# Fitting a minibinder to a charged surface of dihydrofolate reductase

A surface crowded with charged side chains poses an awkward chemical problem. Water already solvates these groups well, so a binder must replace the interactions it displaces while finding nonpolar surface to bury. This site on dihydrofolate reductase from Mycoplasmopsis mixes lysines and acidic residues with proline, isoleucine and aromatic rings, spread over helices, strands and loops.

Target sequence: MILASTVSGLIGLKDNTLPWYIPKDLIFFSEQTKNSILIFGNNTFQNLPEKMFINKKNRKFYVLSIEKIRQNTNFIDKEFNSISELELFLTENNNKNKDIYLCGGKFIYETFFNHASELYLTTIKNNLDKNFKDEEKIILDIKKIKSFFKNKEKIIYEDFQIKIEKYSK

Starting minibinder, 63 residues: NRPYTPREKRIARDLMRRLLASDDPEQVVLDMLEEYRGDPRFDDIRHVLFQGLDEYLEMKARQ

Here is the predicted structure of the unmutated complex.
Amino acid sequence: MILASTVSGLIGLKDNTLPWYIPKDLIFFSEQTKNSILIFGNNTFQNLPEKMFINKKNRKFYVLSIEKIRQNTNFIDKEFNSISELELFLTENNNKNKDIYLCGGKFIYETFFNHASELYLTTIKNNLDKNFKDEEKIILDIKKIKSFFKNKEKIIYEDFQIKIEKYSK
Amino acid sequence: NRPYTPREKRIARDLMRRLLASDDPEQVVLDMLEEYRGDPRFDDIRHVLFQGLDEYLEMKARQ
């Protein structure tokens, strides 16, 4: 499981944008997810930046879609059409998690986090939440997620802007 | 926040040279991370590269 949030759990905006641009986090994501299966919800997949598709390389894009029209369907390596279908996949392939990442959004993280053995968490230190109305924000219950991943394994990187940490359950 | 070692200074200079010659700064950093993969000082090297990228991007933003 790999995600970036503010301290309060802000992970994005309702207009499908991020309230930050942090190239270090994008670079870490690309480094960490090399040669891996990346699991996205449909909304997150449809709103991935073009650079993610250009730089896909040996990554596989697995998408949970309960419905409808999708952009970039030629980049989908596998599609799940139900929660149960993805849950079965995670159970059958769960024993190492080295090659499988839950990559969001909110629904994917909150529904499937208990199938992950490790969390890579980027914390954005800036108090960006105060710049937006509650109805504009997508908030993850980061306290619940961190309570499941109890073991702080290491600080991978830290500066004044961000902290990147590895946790395990 | 500690002073860079002589090796880290060389890496920082190499990074800046490559960044100034490239249209894709994120890819420069990714390539250099791969070049140093498996190095016993890899976490320190990542720190040098991320700090140098921030310096480059800040410089570009002021142009």

All structures and binding outcomes here come from computation, with no experimental measurement behind them.

The binder presents its second and third helices to the target. Helix 2 lies against the target's I27 and S30, while helix 3 reaches the target's P23, K24, I27 and Y157. Salt bridges extend to the target's K24, E31, K34, K51 and K154. Each candidate is made from, and compared with, the reference, meaning the best design so far. Substitutions always refer to the binder.

## 1. Q51→M / L57→V

Q51→M / L57→V brings a large predicted loss. In helix 3, Q51 hydrogen-bonds to the target's Y157 and L57 rests against its P23. Methionine lacks the amide and only grazes Y157, while the shorter valine makes no lasting contact. Either change could contribute, and the starting design remains the reference.

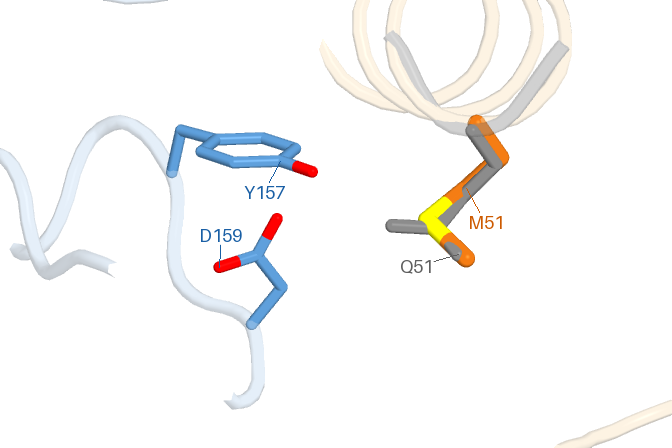
Q51→M near the target's Y157 and D159, with the old side chain in gray, the new one in orange and target residues in blue. The close-ups each come from a single predicted structure, whose polar contacts are dashed; the text counts only contacts that most of the models share.

## 2. D24→N / F50→M

With D24→N / F50→M, predicted affinity is much lower. Neutralizing the binder's loop residue D24 removes its salt bridge to the target's K51. In helix 3, methionine still meets the target's K24, I27 and Y157, as F50 does, but a flexible chain may fill that space less well than a flat ring. The two effects cannot be separated here.

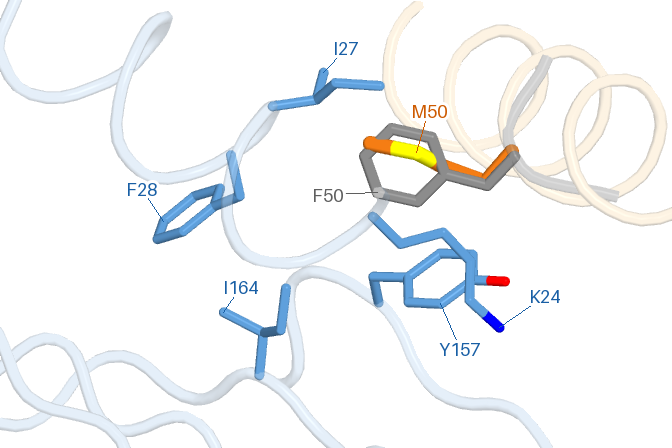
F50→M among the target's K24, I27, F28, Y157 and I164.

## 3. L33→M / F50→L

L33→M / F50→L is predicted to destabilize the complex severely, and no reliable binding pose emerges. L33, in helix 2, only skims the target's I27 and E31, whereas F50 is well engaged. That makes the lost ring the likelier cause, although there are no trustworthy new contacts to inspect.

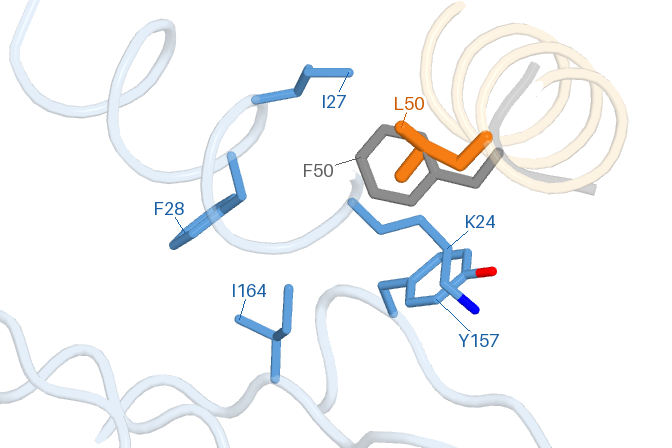
F50→L with the target's K24, I27, F28, Y157 and I164.

## 4. E26→D / V29→I / L33→I / F42→L

E26→D / V29→I / L33→I / F42→L leaves predicted affinity about the same. In helix 2, the shorter D26 gives up the hydrogen bond to the target's Y21 and packing against P23, but keeps its contact with I27 and salt bridge to K51. The binder's I29 still meets the target's I27.

The binder's I33 settles against the target's E31 as L42 in helix 3 largely withdraws from it, and L57 loses the target's P23. These contacts appear somewhat adaptable, but the reference stays unchanged.

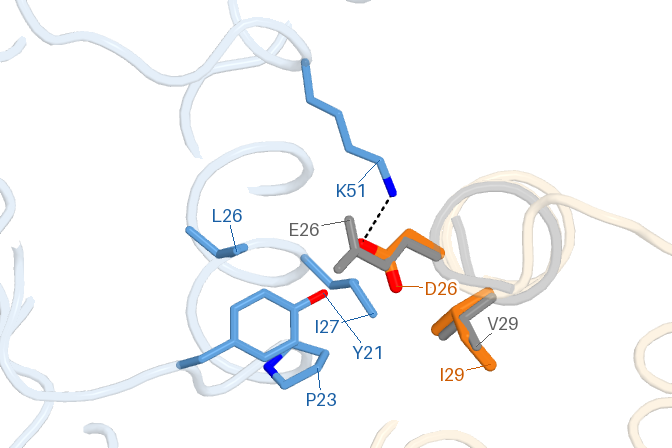
E26→D / V29→I beside the target's Y21, P23, L26, I27 and K51.

## 5. V29→Y / L30→M / F50→M / L57→E

A large predicted loss follows V29→Y / L30→M / F50→M / L57→E, with no dependable pose. The original V29, L30 and F50 all lie against the target's I27, and L57 covers its P23. Changing their shapes and placing a charge beside the proline could disrupt the whole nonpolar patch.

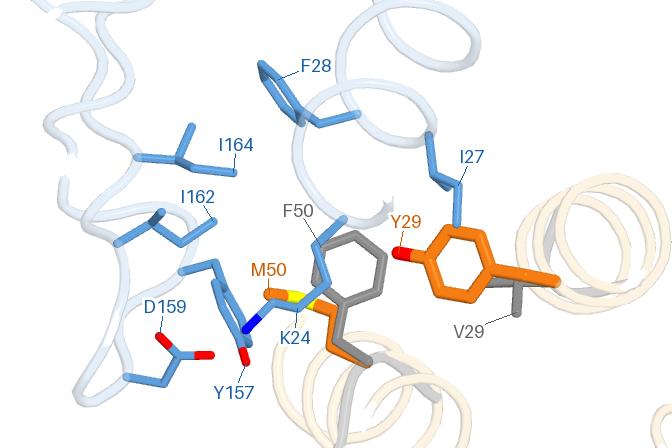
F50→M / V29→Y, overlaid on the earlier design's pose, with the target's K24, I27, F28, Y157, D159, I162 and I164.

## 6. E26→D / L57→Y

For E26→D / L57→Y, predicted affinity is essentially unchanged. The binder's D26 retains contact with the target's I27 but loses Y21, P23 and, this time, the K51 salt bridge. Y57 takes over leucine's packing against the target's P23, a natural partner for an aromatic ring. Either E26's extra contacts matter little or the tyrosine compensates. Neither substitution is kept.

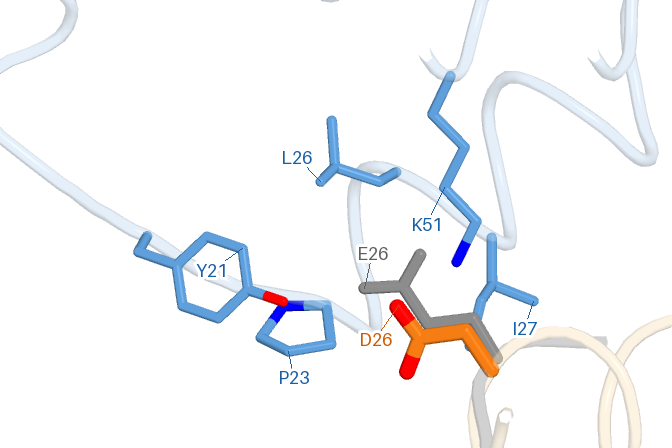
E26→D near the target's Y21, P23, L26, I27 and K51.

## 7. L33→M / D43→Q

L33→M / D43→Q is expected to reduce affinity. M33 gains packing against the target's E31, but neutral Q43 in helix 3 loses the salt bridge to the target's K154 and merely brushes I155 and I156. The binder's R46 also loses its salt bridge to the target's E31, which now lies near the binder's similarly charged E34. Poorer charge pairing plausibly outweighs the added packing.

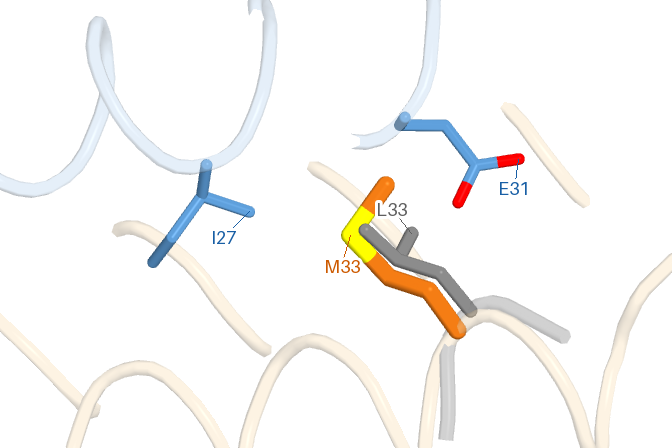
L33→M beside the target's I27 and E31.

## 8. D24→L / D43→S

Predicted affinity is far lower for D24→L / D43→S, and the pose becomes uncertain. The two aspartates pair with the target's K51 and K154, respectively, and neither replacement can form a salt bridge. Together with candidates 2 and 7, this suggests that these charges help anchor the binder, though neither is tested alone.

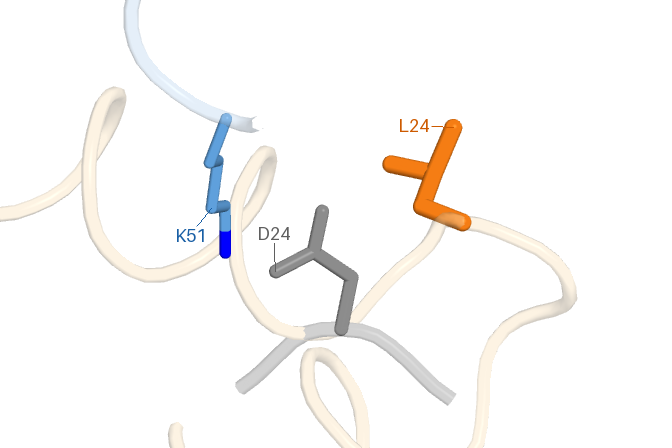
D24→L, superposed on the earlier design's pose, near the target's K51.

## 9. E26→D / L30→H / F50→D / D54→K

E26→D / L30→H / F50→D / D54→K is predicted to destabilize the complex greatly, leaving no credible pose. Polar side chains replace L30 and F50 against the target's I27, and the charge of D54, the helix 3 partner of the target's K24, is reversed. Those changes are more suspect than E26→D, which appears in two candidates with no predicted loss.

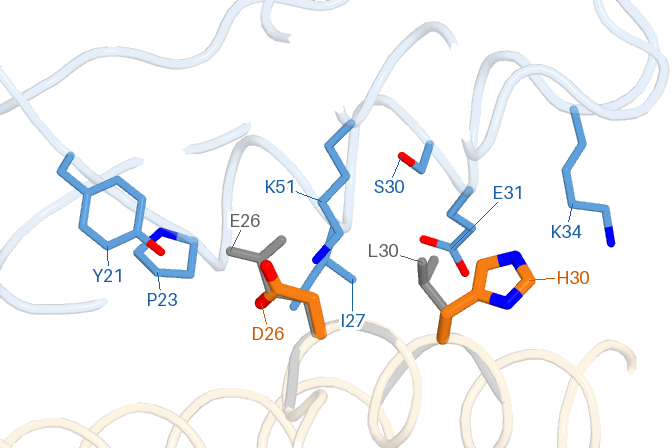
E26→D / L30→H, placed on the earlier design's pose, with the target's Y21, P23, I27, S30, E31, K34 and K51.

## 10. L33→V / F50→L

L33→V / F50→L produces a large predicted loss, again without a reliable pose. Valine shortens a side chain that has only marginal contact with the target. The result repeats candidate 3 with a different residue at binder position 33, strengthening the inference that leucine cannot replace F50's ring against the target's K24, I27 and Y157.

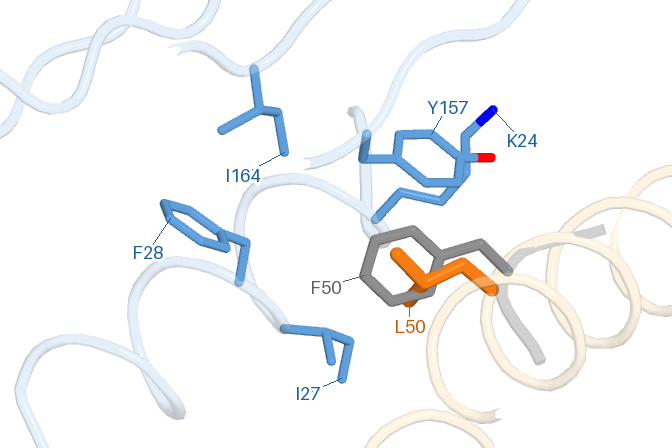
F50→L amid the target's K24, I27, F28, Y157 and I164.

## 11. R37→K / F50→Y

With R37→K / F50→Y, there is little predicted change. Y50 preserves both the ring and its packing against the target's K24, I27 and Y157. In the binder's loop, K37 loses arginine's salt bridge to the target's E31 and remains near the positive K34, while the binder's Q51 gains a hydrogen bond to the target's D159. Tyrosine appears to be an acceptable aromatic alternative, but the reference is retained.

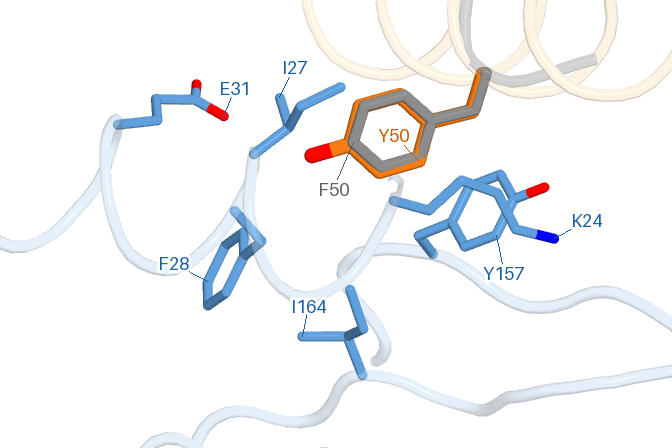
F50→Y with the target's K24, I27, F28, E31, Y157 and I164.

## 12. E26→N / L33→E / F42→Q / L53→Y

E26→N / L33→E / F42→Q / L53→Y is expected to reduce affinity sharply, and its pose is unresolved. N26 lacks the charge that pairs with the target's K51. Near the target's E31, an acid replaces L33 and an amide replaces F42, while a bulky ring replaces L53, a helix 3 residue that skims the target's P23 and I27. Repulsion, crowding or poorer packing within the binder could each contribute.

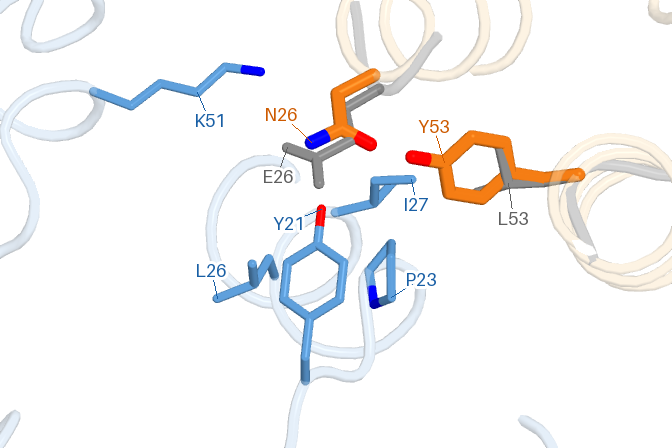
E26→N / L53→Y, overlaid on the earlier design's pose, near the target's Y21, P23, L26, I27 and K51.

## 13. D31→E / E34→D

D31→E / E34→D makes no appreciable difference to predicted affinity. Both helix 2 substitutions preserve charge. Binder position 31 has no persistent target contact in either form, and D34 keeps the salt bridge to the target's K34, whose flexible side chain can presumably accommodate a shorter partner. The reference stands.

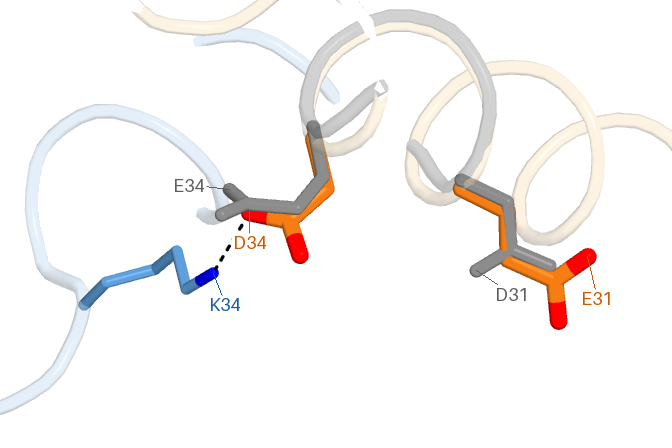
E34→D / D31→E near the target's K34.

## 14. Q27→Y / H47→V / F50→A / Q51→R

Predicted affinity is much lower with Q27→Y / H47→V / F50→A / Q51→R. The binder's H47, F50 and Q51 all engage the target's Y157, and none of their replacements does. A50 retains only a faint contact with the target's K24.

The pose shifts, breaking the salt bridges from the binder's E26, D43 and R46. In helix 2, Y27 now lies against the target's K51 and N55, and the binder's D24 and E26 also gain packing. These additions apparently cannot make up for helix 3's lost contacts.

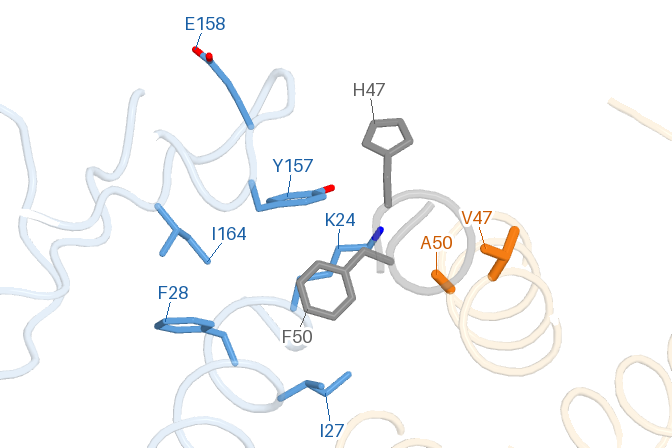
F50→A / H47→V with the target's K24, I27, F28, Y157, E158 and I164.

## 15. Y4→R / L30→F

Y4→R / L30→F is predicted to stabilize the complex. Binder position 4, in a loop, makes no steady target contact before or after. Where L30 meets the target's I27 and S30, F30 meets S30, E31 and K57, and its broad ring can cover the nonpolar stems of those charged side chains.

The binder's Q27 also gains hydrogen bonds to the target's N55 and K57, and the binder's E34 adds packing against the target's K34. F30 is the likelier contributor, though it is not isolated. Both substitutions enter the new reference.

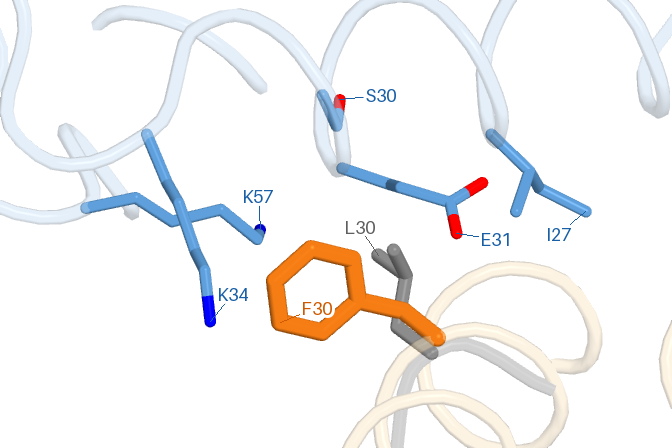
L30→F among the target's I27, S30, E31, K34 and K57.

## 16. V29→W / R37→H

The pair V29→W / R37→H gives a large predicted loss and no trustworthy pose. V29 sits against the target's I27, where tryptophan may be too bulky, as tyrosine may be in candidate 5. Histidine is shorter than R37 and usually neutral, so it is unlikely to reproduce arginine's packing and salt bridge with the target's E31. Neither substitution is carried forward.

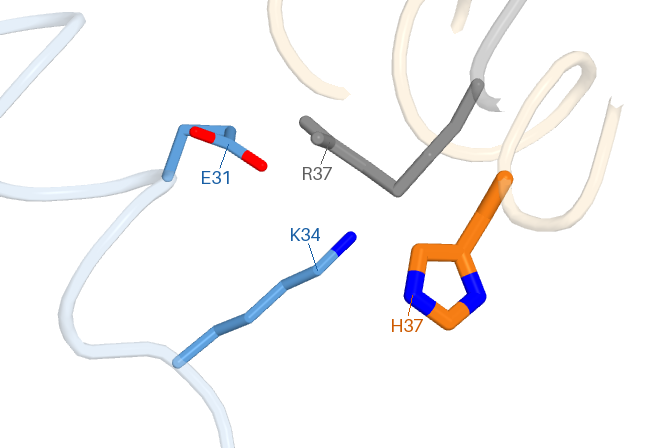
R37→H, with the target's E31 and K34.

## 17. P3→K / L20→E / Q27→E / E34→Q

P3→K / L20→E / Q27→E / E34→Q is expected to enhance affinity. Binder positions 3, in a loop, and 20, in helix 1, have no steady target contacts. E27 keeps the hydrogen bond to the target's N55 and turns the one to K57 into a salt bridge. Q34 makes the opposite exchange at the target's K34, replacing a salt bridge with a hydrogen bond while keeping its packing.

The binder's R46 gains a hydrogen bond to the backbone of the target's I156, but loses packing there and its salt bridge to the target's E31. Moving the negative charge toward K57 may suit this surface, although no single substitution can be credited. All four join the reference.

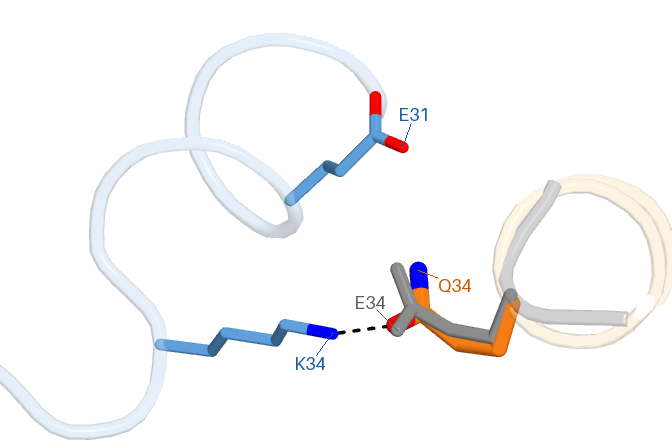
E34→Q beside the target's E31 and K34.

## 18. R37→K / R41→N

R37→K / R41→N yields a predicted gain. K37 gives up arginine's packing and salt bridge with the target's E31 and stays near the positive K34. Loop position 41 has no steady target contact in either form. The binder's R46 regains its salt bridge to the target's E31 while losing the backbone hydrogen bond to I156, and F30 extends its packing to the target's K34.

These indirect changes may help, but the contacts do not settle the cause, and R37→K accompanies no predicted gain in candidate 11. This design becomes the reference.

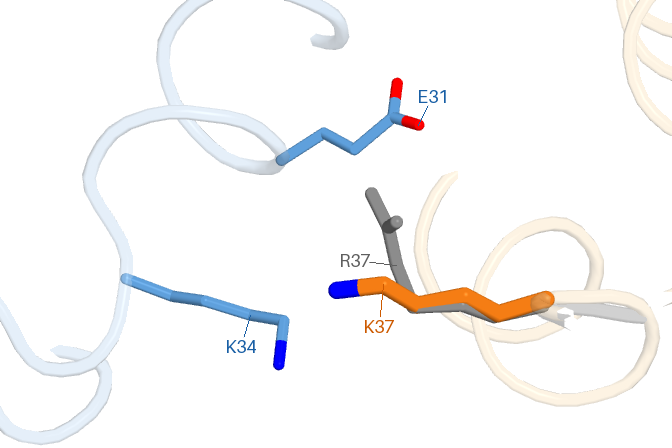
R37→K near the target's E31 and K34.

## 19. L33→I / F50→M

With L33→I / F50→M, predicted affinity is far lower. I33 packs against the target's E31 and M50 still reaches the target's K24, I27 and Y157, but the binder's D43 loses its salt bridge to the target's K154. Since L33→I is tolerated within candidate 4, suspicion falls mainly on methionine. Touching the same neighbors need not mean fitting them equally well.

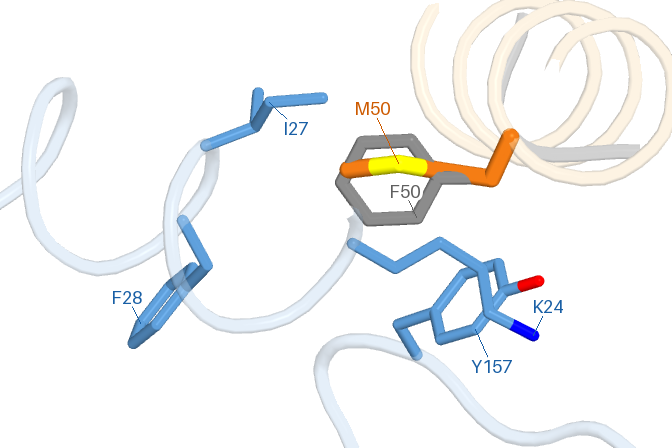
F50→M against the target's K24, I27, F28 and Y157.

## The resulting design

Candidate 18 is the best design overall, with a confidently modelled interface and much higher predicted affinity than the start. It carries P3→K / Y4→R / L20→E / Q27→E / L30→F / E34→Q / R37→K / R41→N.

Final sequence: NRKRTPREKRIARDLMRRLEASDDPEEVVFDMLQEYKGDPNFDDIRHVLFQGLDEYLEMKARQ

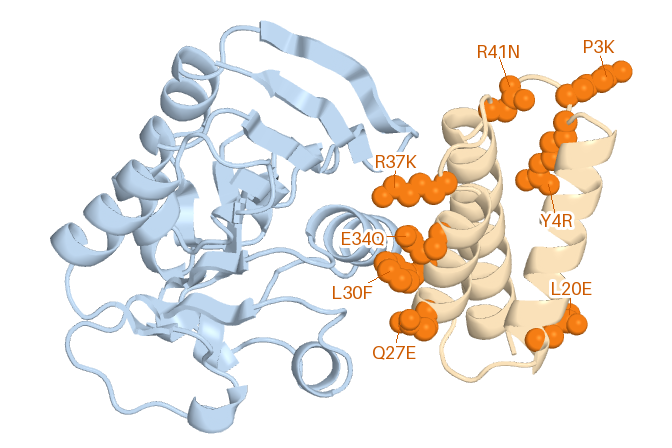
The whole final complex, with the target in pale blue, the binder in pale orange and side chains that differ from the start as orange spheres.

## What the predictions favor

The clearest preference is for an aromatic ring at binder position 50, against the target's K24, I27 and Y157. Phenylalanine and tyrosine both appear suitable, while every candidate with a nonaromatic replacement shows a large predicted loss, though always alongside other substitutions. The favored designs also keep H47 and Q51 against the target's Y157, and a sizable side chain at position 57 against its P23.

On helix 2, the predictions favor a compact nonpolar residue at position 29 beside the target's I27, and phenylalanine at 30 across the target's S30, E31, K34 and K57. Binder position 34 can meet the target's K34 with either an acid or an amide.

Around this packing, the best design places acids opposite the target's lysines: binder D24 and E26 with target K51, E27 with K57, D43 with K154, and D54 with K24. The binder's R46 pairs with the target's E31. Individual salt bridges can be traded, but the predictions argue against neutralizing D24 or D43, placing a bulky ring at 29, or stripping away the side chains that meet the target's Y157.